User: What surface does this antibody Fv cover on its target, elongation factor Tu from Pseudomonadota?

Target, possibly a single domain: MEHVLAVFRLAENIPLPKVNGIGSGYFPHHKFDNIPYLVSGKHHYDDDCLHYPGESIMTTITFVSWEFIGHMIKSGDRFEVREMSKIIGYGTVINVLNEGR

Starting Fv: VH: QVQLQQSGPRLVRPSQTLSLTCAISGDSVSSTGVFWSWIRQSPSRGLEWLGRTLYTGRWDNDYAVSVKSRITVNPDTSRNQFTLQLNSVTPEDTALYYCARETSPKGEEAYPYFDYWGQGTLVTVSS VL: QSALTQPASVSGSPGQSITISCTGTSSDVWDGMFVNWYQQHPDKAPKVLLYEVSKRPSGVSSRFSGSKSGNTASLTISGLQAEDQADYHCSSYYNGRYWVFGGGTKLTVL

Folding the sequences together gives this model.
Amino acid sequence: MEHVLAVFRLAENIPLPKVNGIGSGYFPHHKFDNIPYLVSGKHHYDDDCLHYPGESIMTTITFVSWEFIGHMIKSGDRFEVREMSKIIGYGTVINVLNEGR
Amino acid sequence: QVQLQQSGPRLVRPSQTLSLTCAISGDSVSSTGVFWSWIRQSPSRGLEWLGRTLYTGRWDNDYAVSVKSRITVNPDTSRNQFTLQLNSVTPEDTALYYCARETSPKGEEAYPYFDYWGQGTLVTVSS
Amino acid sequence: QSALTQPASVSGSPGQSITISCTGTSSDVWDGMFVNWYQQHPDKAPKVLLYEVSKRPSGVSSRFSGSKSGNTASLTISGLQAEDQADYHCSSYYNGRYWVFGGGTKLTVL
Repeated sequence: MEHVLAVFRLAENIPLPKVNGIGSGYFPHHKFDNIPYLVSGKHHYDDDCLHYPGESIMTTITFVSWEFIGHMIKSGDRFEVREMSKIIGYGTVINVLNEGR
Repeated sequence: QVQLQQSGPRLVRPSQTLSLTCAISGDSVSSTGVFWSWIRQSPSRGLEWLGRTLYTGRWDNDYAVSVKSRITVNPDTSRNQFTLQLNSVTPEDTALYYCARETSPKGEEAYPYFDYWGQGTLVTVSS
Repeated sequence: QSALTQPASVSGSPGQSITISCTGTSSDVWDGMFVNWYQQHPDKAPKVLLYEVSKRPSGVSSRFSGSKSGNTASLTISGLQAEDQADYHCSSYYNGRYWVFGGGTKLTVL
């Protein structure tokens, strides 16, 4: 189900920040330093609320390509959250959740 | 070569459930990195994405807000197909319904697109 | 109203170039978002022409090109041919998670 638990901060000091908020089901790209391409993952937030620029959010992520990239991700890894080339936030992996997901 | 073959009734009465099936050949409904979507088309609303199912170690779904309370998309691994179930239909659900595979080109990182489509099923909702 | 707006129709003569626009009309379809383009001939399913604004899948002619500036994407068809007469649809995400399509543009080749 979920593949990683991360803390994610939605950026506020960028052009056109996500001021309308994001909720569970948000499906951005992620850039990890040791993975040479962007990877799509679906976010789940514990509270069913919208979240806004400047918030730090406990986030579980399910990656589409987990079968191919999961072995390259570990606790403490940092990543960018992107919409195409635009960085809209940053995250840090807390735990890799190997429970089948 | 992936092919998507649709089946299902073409006439549904108001308040009933619309059910369509999309049979897959050349790929698996449980392939990782692949989404399976339903899209409909009408003169008044054009193309309208309804929802999808995907396998990431567990089955998950995404549904358009406009139909979220009425839609279910179900995979069937034993028959290698996926279904659309749309409850409580009205004449406004009359449309040409497509199933589609949603994936990225192999060997590059890209946002997905709909690369294979079923043949389309015109469903009329009328008494 | 769709979050993506296209002109209802465009026309051109064989050999000319035409451009079809696709504009995000909601704050949730911003300049960081991608756009895909689909061609649809009568009685046929749509076929992808471009993804991520300007990338062409294998088998799609280089006569089809794409660009984006701000919240407006453009599909350009150069060397217009009779078989280009079709409907053209743009697509992107709404609020980073839901697929949306533009209303479609009917291209007539005169």

Advisor: It covers a patch of strands and loops where the target's hydrophobic F27, V64 and M84 lie among charged K42, E83 and K86. Numbering is sequential along each chain, not an antibody scheme. All structures and effects here come from comparing computed models, not from measurement.

User: Does the VH L54V mutant, in CDR-H2, improve binding?

Advisor: No, predicted binding is neither better nor worse. Leucine only grazes target F27, and the shorter valine has no consistent contact. VH D60 gains packing against target K42, while VH T56 loses target H3 and T62. The parent sequence, meaning the best so far, is unchanged.

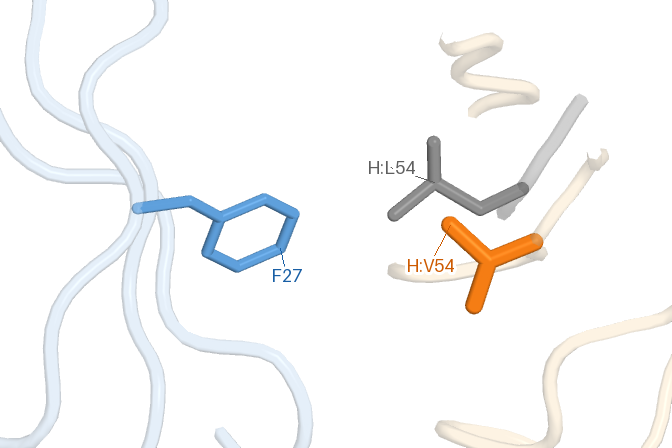
VH L54V beside target F27, with the old side chain gray, the new one orange and target residues blue. Throughout, dashed lines are the polar contacts of just the one model drawn; the text goes by what most predictions agree on, which may be fewer bonds.

User: Would VH F35W together with VL D31Y make binding worse or better?

Advisor: Far worse, in the prediction. In the parent sequence, VH F35 in CDR-H1 rests against target F27 and V64, and VL D31 in CDR-L1 forms a salt bridge with target K86. The mutant cannot be placed reliably. Added bulk or lost charge could be responsible.

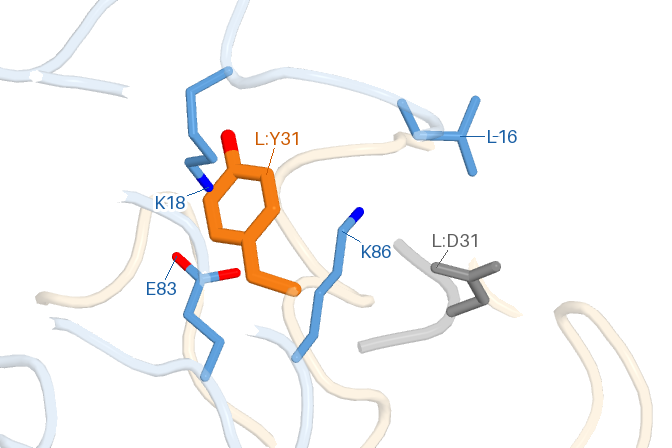
VL D31Y overlaid on the parent pose, near target L16, K18, E83 and K86.

User: Is VL M33D, in CDR-L1, an upgrade over the parent sequence?

Advisor: Yes, it's a predicted upgrade, and it is carried forward. Methionine lies against target E83, whereas aspartate lies against target M84. VH T56 loses target H3 and T62, and VH E109 loses target L38. These contacts don't explain the gain, though an acid may suit nearby target K86.

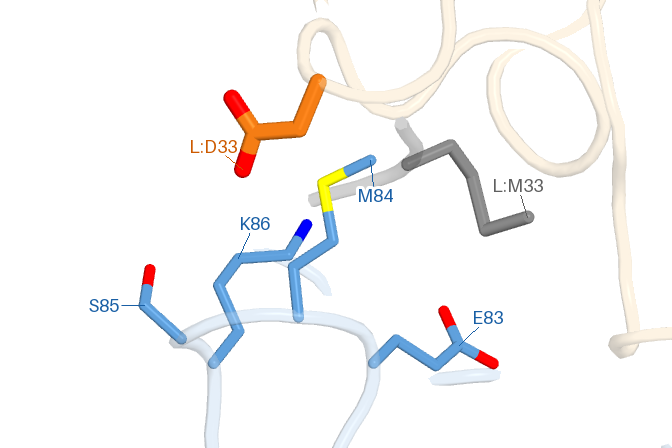
VL M33D with target E83, M84, S85 and K86.

User: Is VH D60L, in CDR-H2, deleterious to binding?

Advisor: Yes, it is predicted to be severely deleterious. Aspartate forms a salt bridge with target K42, which leucine cannot do. That loss may be why no dependable binding position emerges.

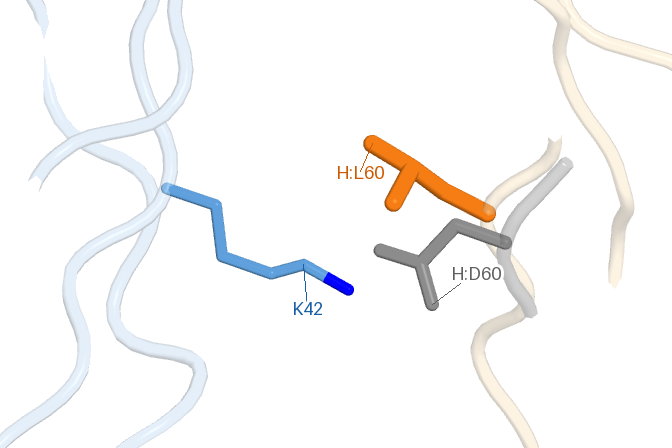
VH D60L overlaid on the parent pose, near target K42.

User: Does VH Y111W, in CDR-H3, represent an improvement?

Advisor: No, modelled binding is about the same, so tyrosine stays. Both rings sit against target H29 and M84. Tryptophan also reaches target E83, and the VH N61 backbone gains a hydrogen bond to target K42, without evident benefit.

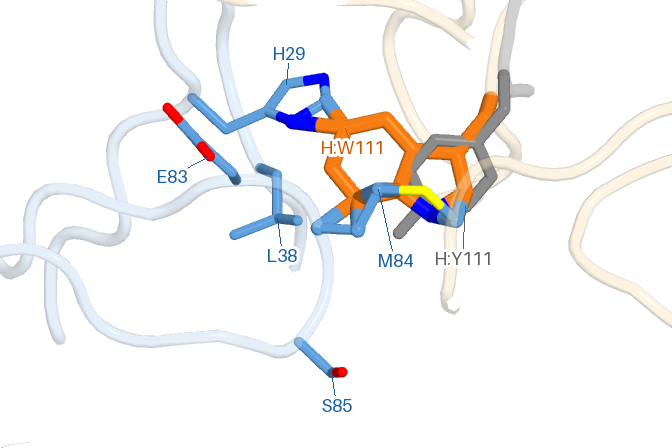
VH Y111W among target H29, E83 and M84.

User: Hypothetically, would VH T56I plus VL F34G make binding worse or better?

Advisor: Better, as computed, and both join the parent sequence. In CDR-H2, threonine touches target V64, while isoleucine meets target K42 and T62, whose carbon atoms may suit a nonpolar neighbor. In CDR-L1, glycine gives up phenylalanine's contact with target M84, which VL D33 and VL E52 also leave. Target K42 gains packing from VH D60 and a hydrogen bond from the VH N61 backbone. Neither mutation can be credited alone.

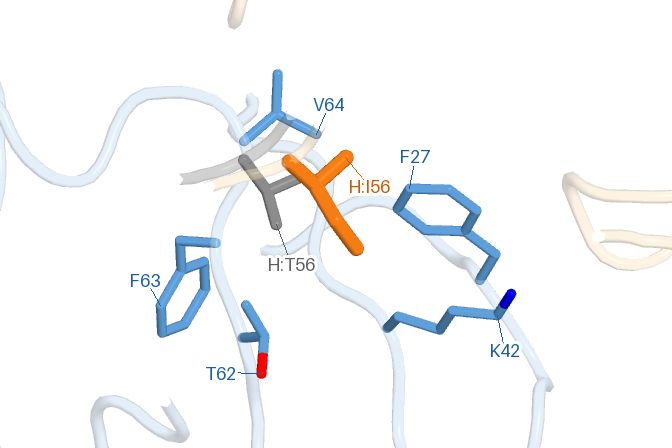
VH T56I with target K42, T62 and V64.

User: Is VL N95Y, in CDR-L3, an upgrade?

Advisor: No, it's a predicted downgrade. Asparagine hydrogen-bonds to target K18, rests on target Y26 and pairs backbone to backbone with target F27. Tyrosine spreads over target Y26 through H29 and E83 and bonds to the target M84 backbone, but loses both original hydrogen bonds. Elsewhere, contacts form with target M84 and S85, while VH D60 loses its packing on target K42 and VL R97 its bond to target G25. Specific polar bonds seem to matter more here than broad coverage.

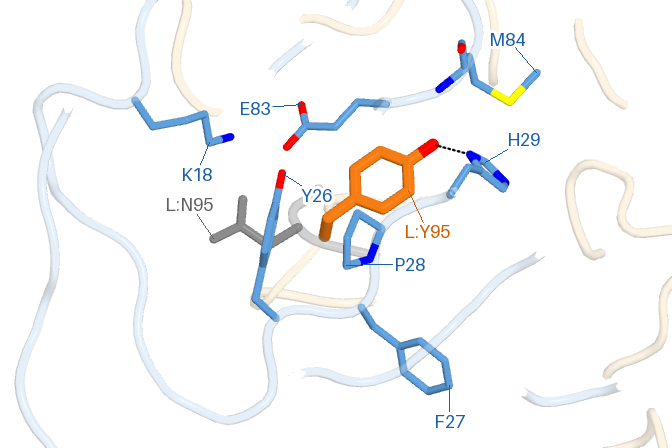
VL N95Y with target K18, Y26, F27, H29, E83 and M84.

User: Is VL N95I deleterious?

Advisor: Yes, strongly so in the prediction, and no trustworthy complex forms. Isoleucine's side chain cannot replace asparagine's bond to target K18, and its branching may disturb the backbone pairing with target F27. Like tyrosine, it suggests a preference for a small polar residue.

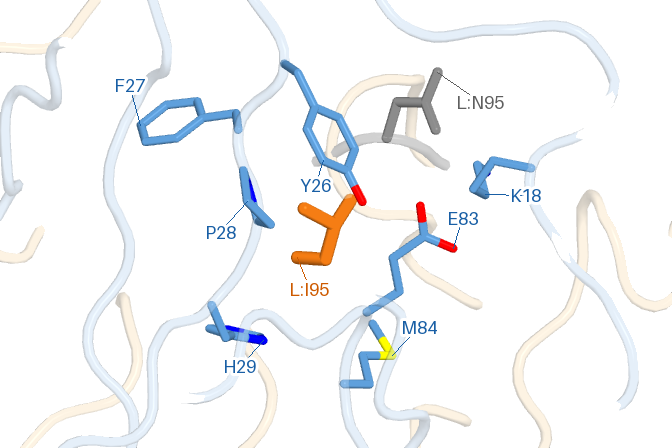
VL N95I with target K18, Y26 and F27.

User: Does combining VH D60L with VL N95I improve binding?

Advisor: No, it's a large predicted regression. The side chains that engage target K42 and K18 are both gone, and placement is uncertain, as it is with either mutation alone.

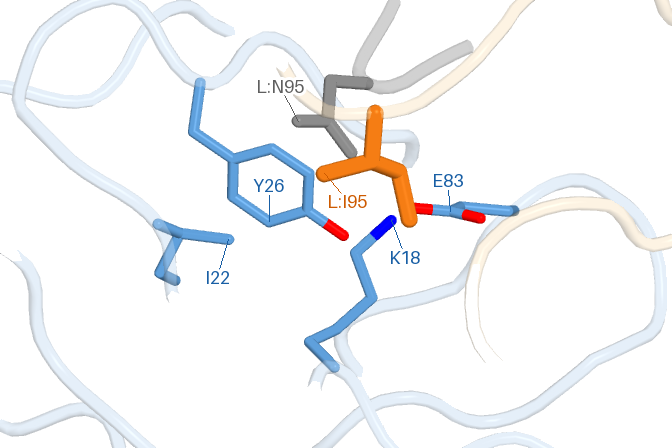
VL N95I overlaid on the parent pose, near target K18, I22, Y26 and E83.

User: Would VH L54F make binding worse or better?

Advisor: Better, by prediction, so it enters the parent sequence. Leucine now sits against target F27, and phenylalanine keeps that contact, while VH I56 loses target K42. An aromatic ring plausibly fits target F27 better than leucine or valine does.

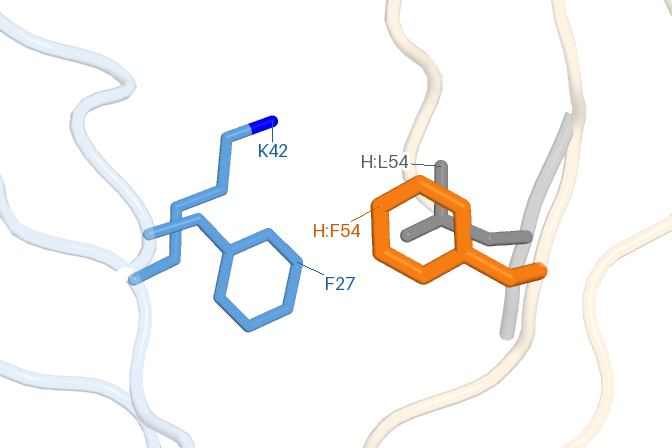
VH L54F with target F27 and K42.

User: Is VH F35L with VL G96I an upgrade?

Advisor: No, it's a steep computed downgrade, with no reliable docking. In the parent sequence, VH F35 leans on target F27, which VL G96 in CDR-L3 just brushes. Losing the ring or crowding the glycine site could each do harm, and the pair doesn't separate them.

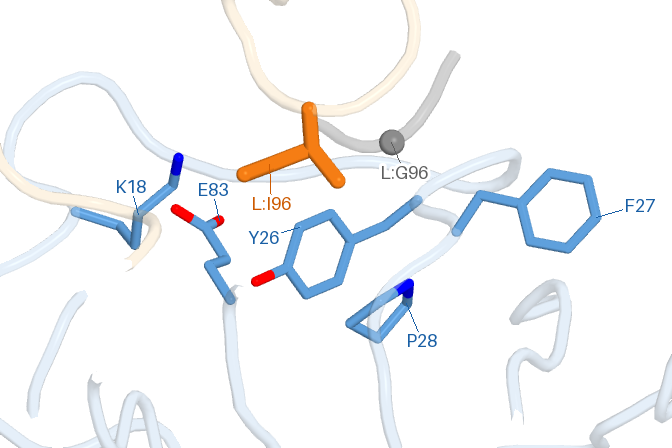
VL G96I overlaid on the parent pose, near target Y26, F27 and P28.

User: Is VH E109D, in CDR-H3, deleterious?

Advisor: No, it is predicted to be neutral, and glutamate stays. Glutamate rests on target Y37, while the shorter aspartate only skims target Y37, L38 and M84. VL D31 and VL D33 also lose their salt bridges to target K86. The contacts don't explain why this costs so little.

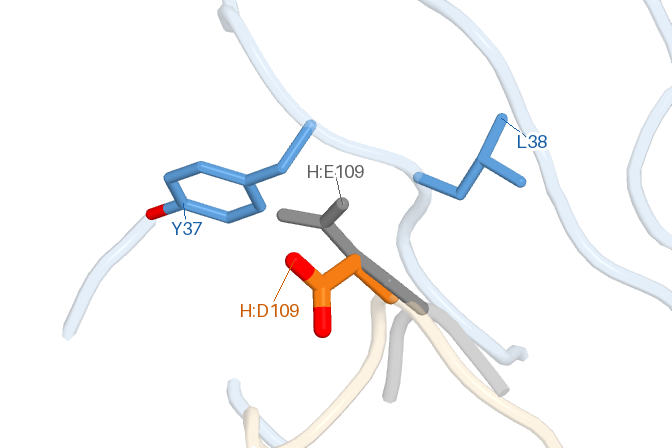
VH E109D with target Y37 and L38.

User: Does VH F54D represent an improvement?

Advisor: No, it's a major regression in modelled binding. The ring against target F27 is gone, and the Fv finds no convincing position. A charge probably suits this hydrophobic spot much less than valine, leucine or phenylalanine.

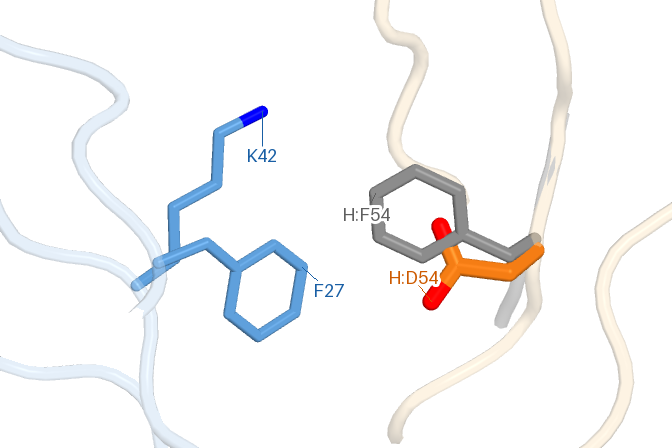
VH F54D overlaid on the parent pose, near target F27 and K42.

User: Hypothetically, would VH R52A plus VL D33M be worse or better?

Advisor: Much worse, as predicted, with the complex left uncertain. In the parent sequence, VH R52 in CDR-H2 hardly reaches target F27, while VL D33 now forms a salt bridge with target K86. Restoring methionine undoes an earlier gain, but removing the arginine may contribute too.

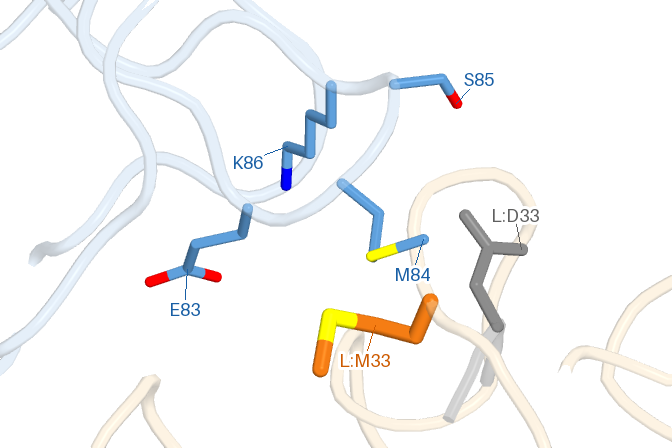
VL D33M with target E83, M84, S85 and K86.

User: Is VH D60S an upgrade over the parent sequence?

Advisor: No, it's a large predicted downgrade. Aspartate both packs and pairs its charge with target K42, whereas serine holds no stable contact. The Fv shifts, and VH R58 loses target T62. Since polar serine and nonpolar leucine both fare badly, the negative charge is probably what counts.

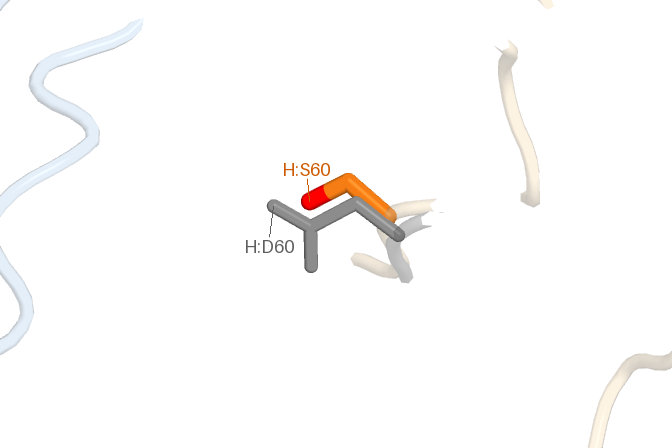
VH D60S, with the parent Fv overlaid on the mutant's pose.

User: Is VL R97E, in CDR-L3, deleterious?

Advisor: Yes, highly deleterious in the model, with no credible placement. Arginine lies against target G25 and hydrogen-bonds to the backbone of target S24 and G25, despite the like charge of target K42 nearby. Glutamate cannot donate those bonds, which apparently outweighs any relief from repulsion.

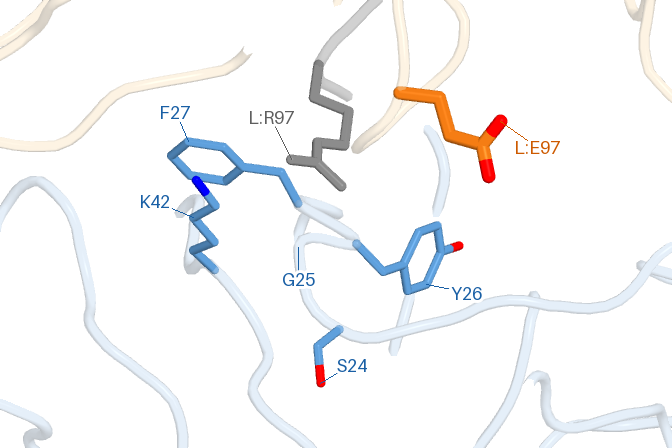
VL R97E overlaid on the parent pose, near target S24, G25 and K42.

User: Does VH E108Y with VL D28S improve binding?

Advisor: No, it's a predicted regression. In CDR-H3, glutamate makes hydrogen bonds with target H29, S40 and S65 and touches target V64, while tyrosine merely rests on target S65. In CDR-L1, aspartate bonds to and packs against target N20, which serine scarcely reaches. VH Y111 also loses target H29, and VL D31 its bridge to target K86. Either mutation could be to blame.

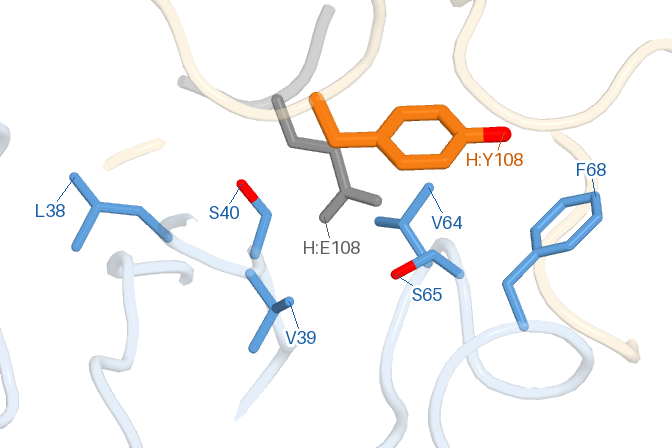
VH E108Y with target S40, V64 and S65.

User: Which design is best overall, and what does this target want?

Advisor: The best carries VH L54F, VH T56I, VL M33D and VL F34G, and its predicted binding is far better than the starting Fv's.

Its sequence: VH: QVQLQQSGPRLVRPSQTLSLTCAISGDSVSSTGVFWSWIRQSPSRGLEWLGRTFYIGRWDNDYAVSVKSRITVNPDTSRNQFTLQLNSVTPEDTALYYCARETSPKGEEAYPYFDYWGQGTLVTVSS VL: QSALTQPASVSGSPGQSITISCTGTSSDVWDGDGVNWYQQHPDKAPKVLLYEVSKRPSGVSSRFSGSKSGNTASLTISGLQAEDQADYHCSSYYNGRYWVFGGGTKLTVL

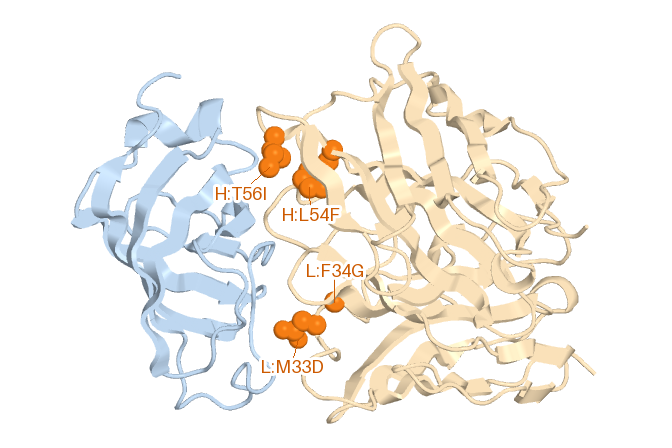
The final complex, with the target pale blue, the Fv pale orange and mutated side chains as orange spheres.

The predictions favor an aromatic ring at VH 54 against target F27, an acid at VH 60 facing target K42, and another at VL 33 near target K86. In CDR-L3, they favor asparagine at VL 95 and arginine at VL 97, bonding to target K18 and the loop from target S24 to F27. Isoleucine at VH 56 and glycine at VL 34 are supported only as a pair. Keeping VH F35, VH R52, VH E108, VL D28, VL D31 and VL G96 looks prudent, though that also rests on double mutants. VH 109 tolerates a shorter acid, and VH 111 a larger ring.

They disfavor a charge at VH 54, a neutral residue at VH 60, a reversed charge at VL 97, and hydrophobic bulk in place of the polar side chain at VL 95.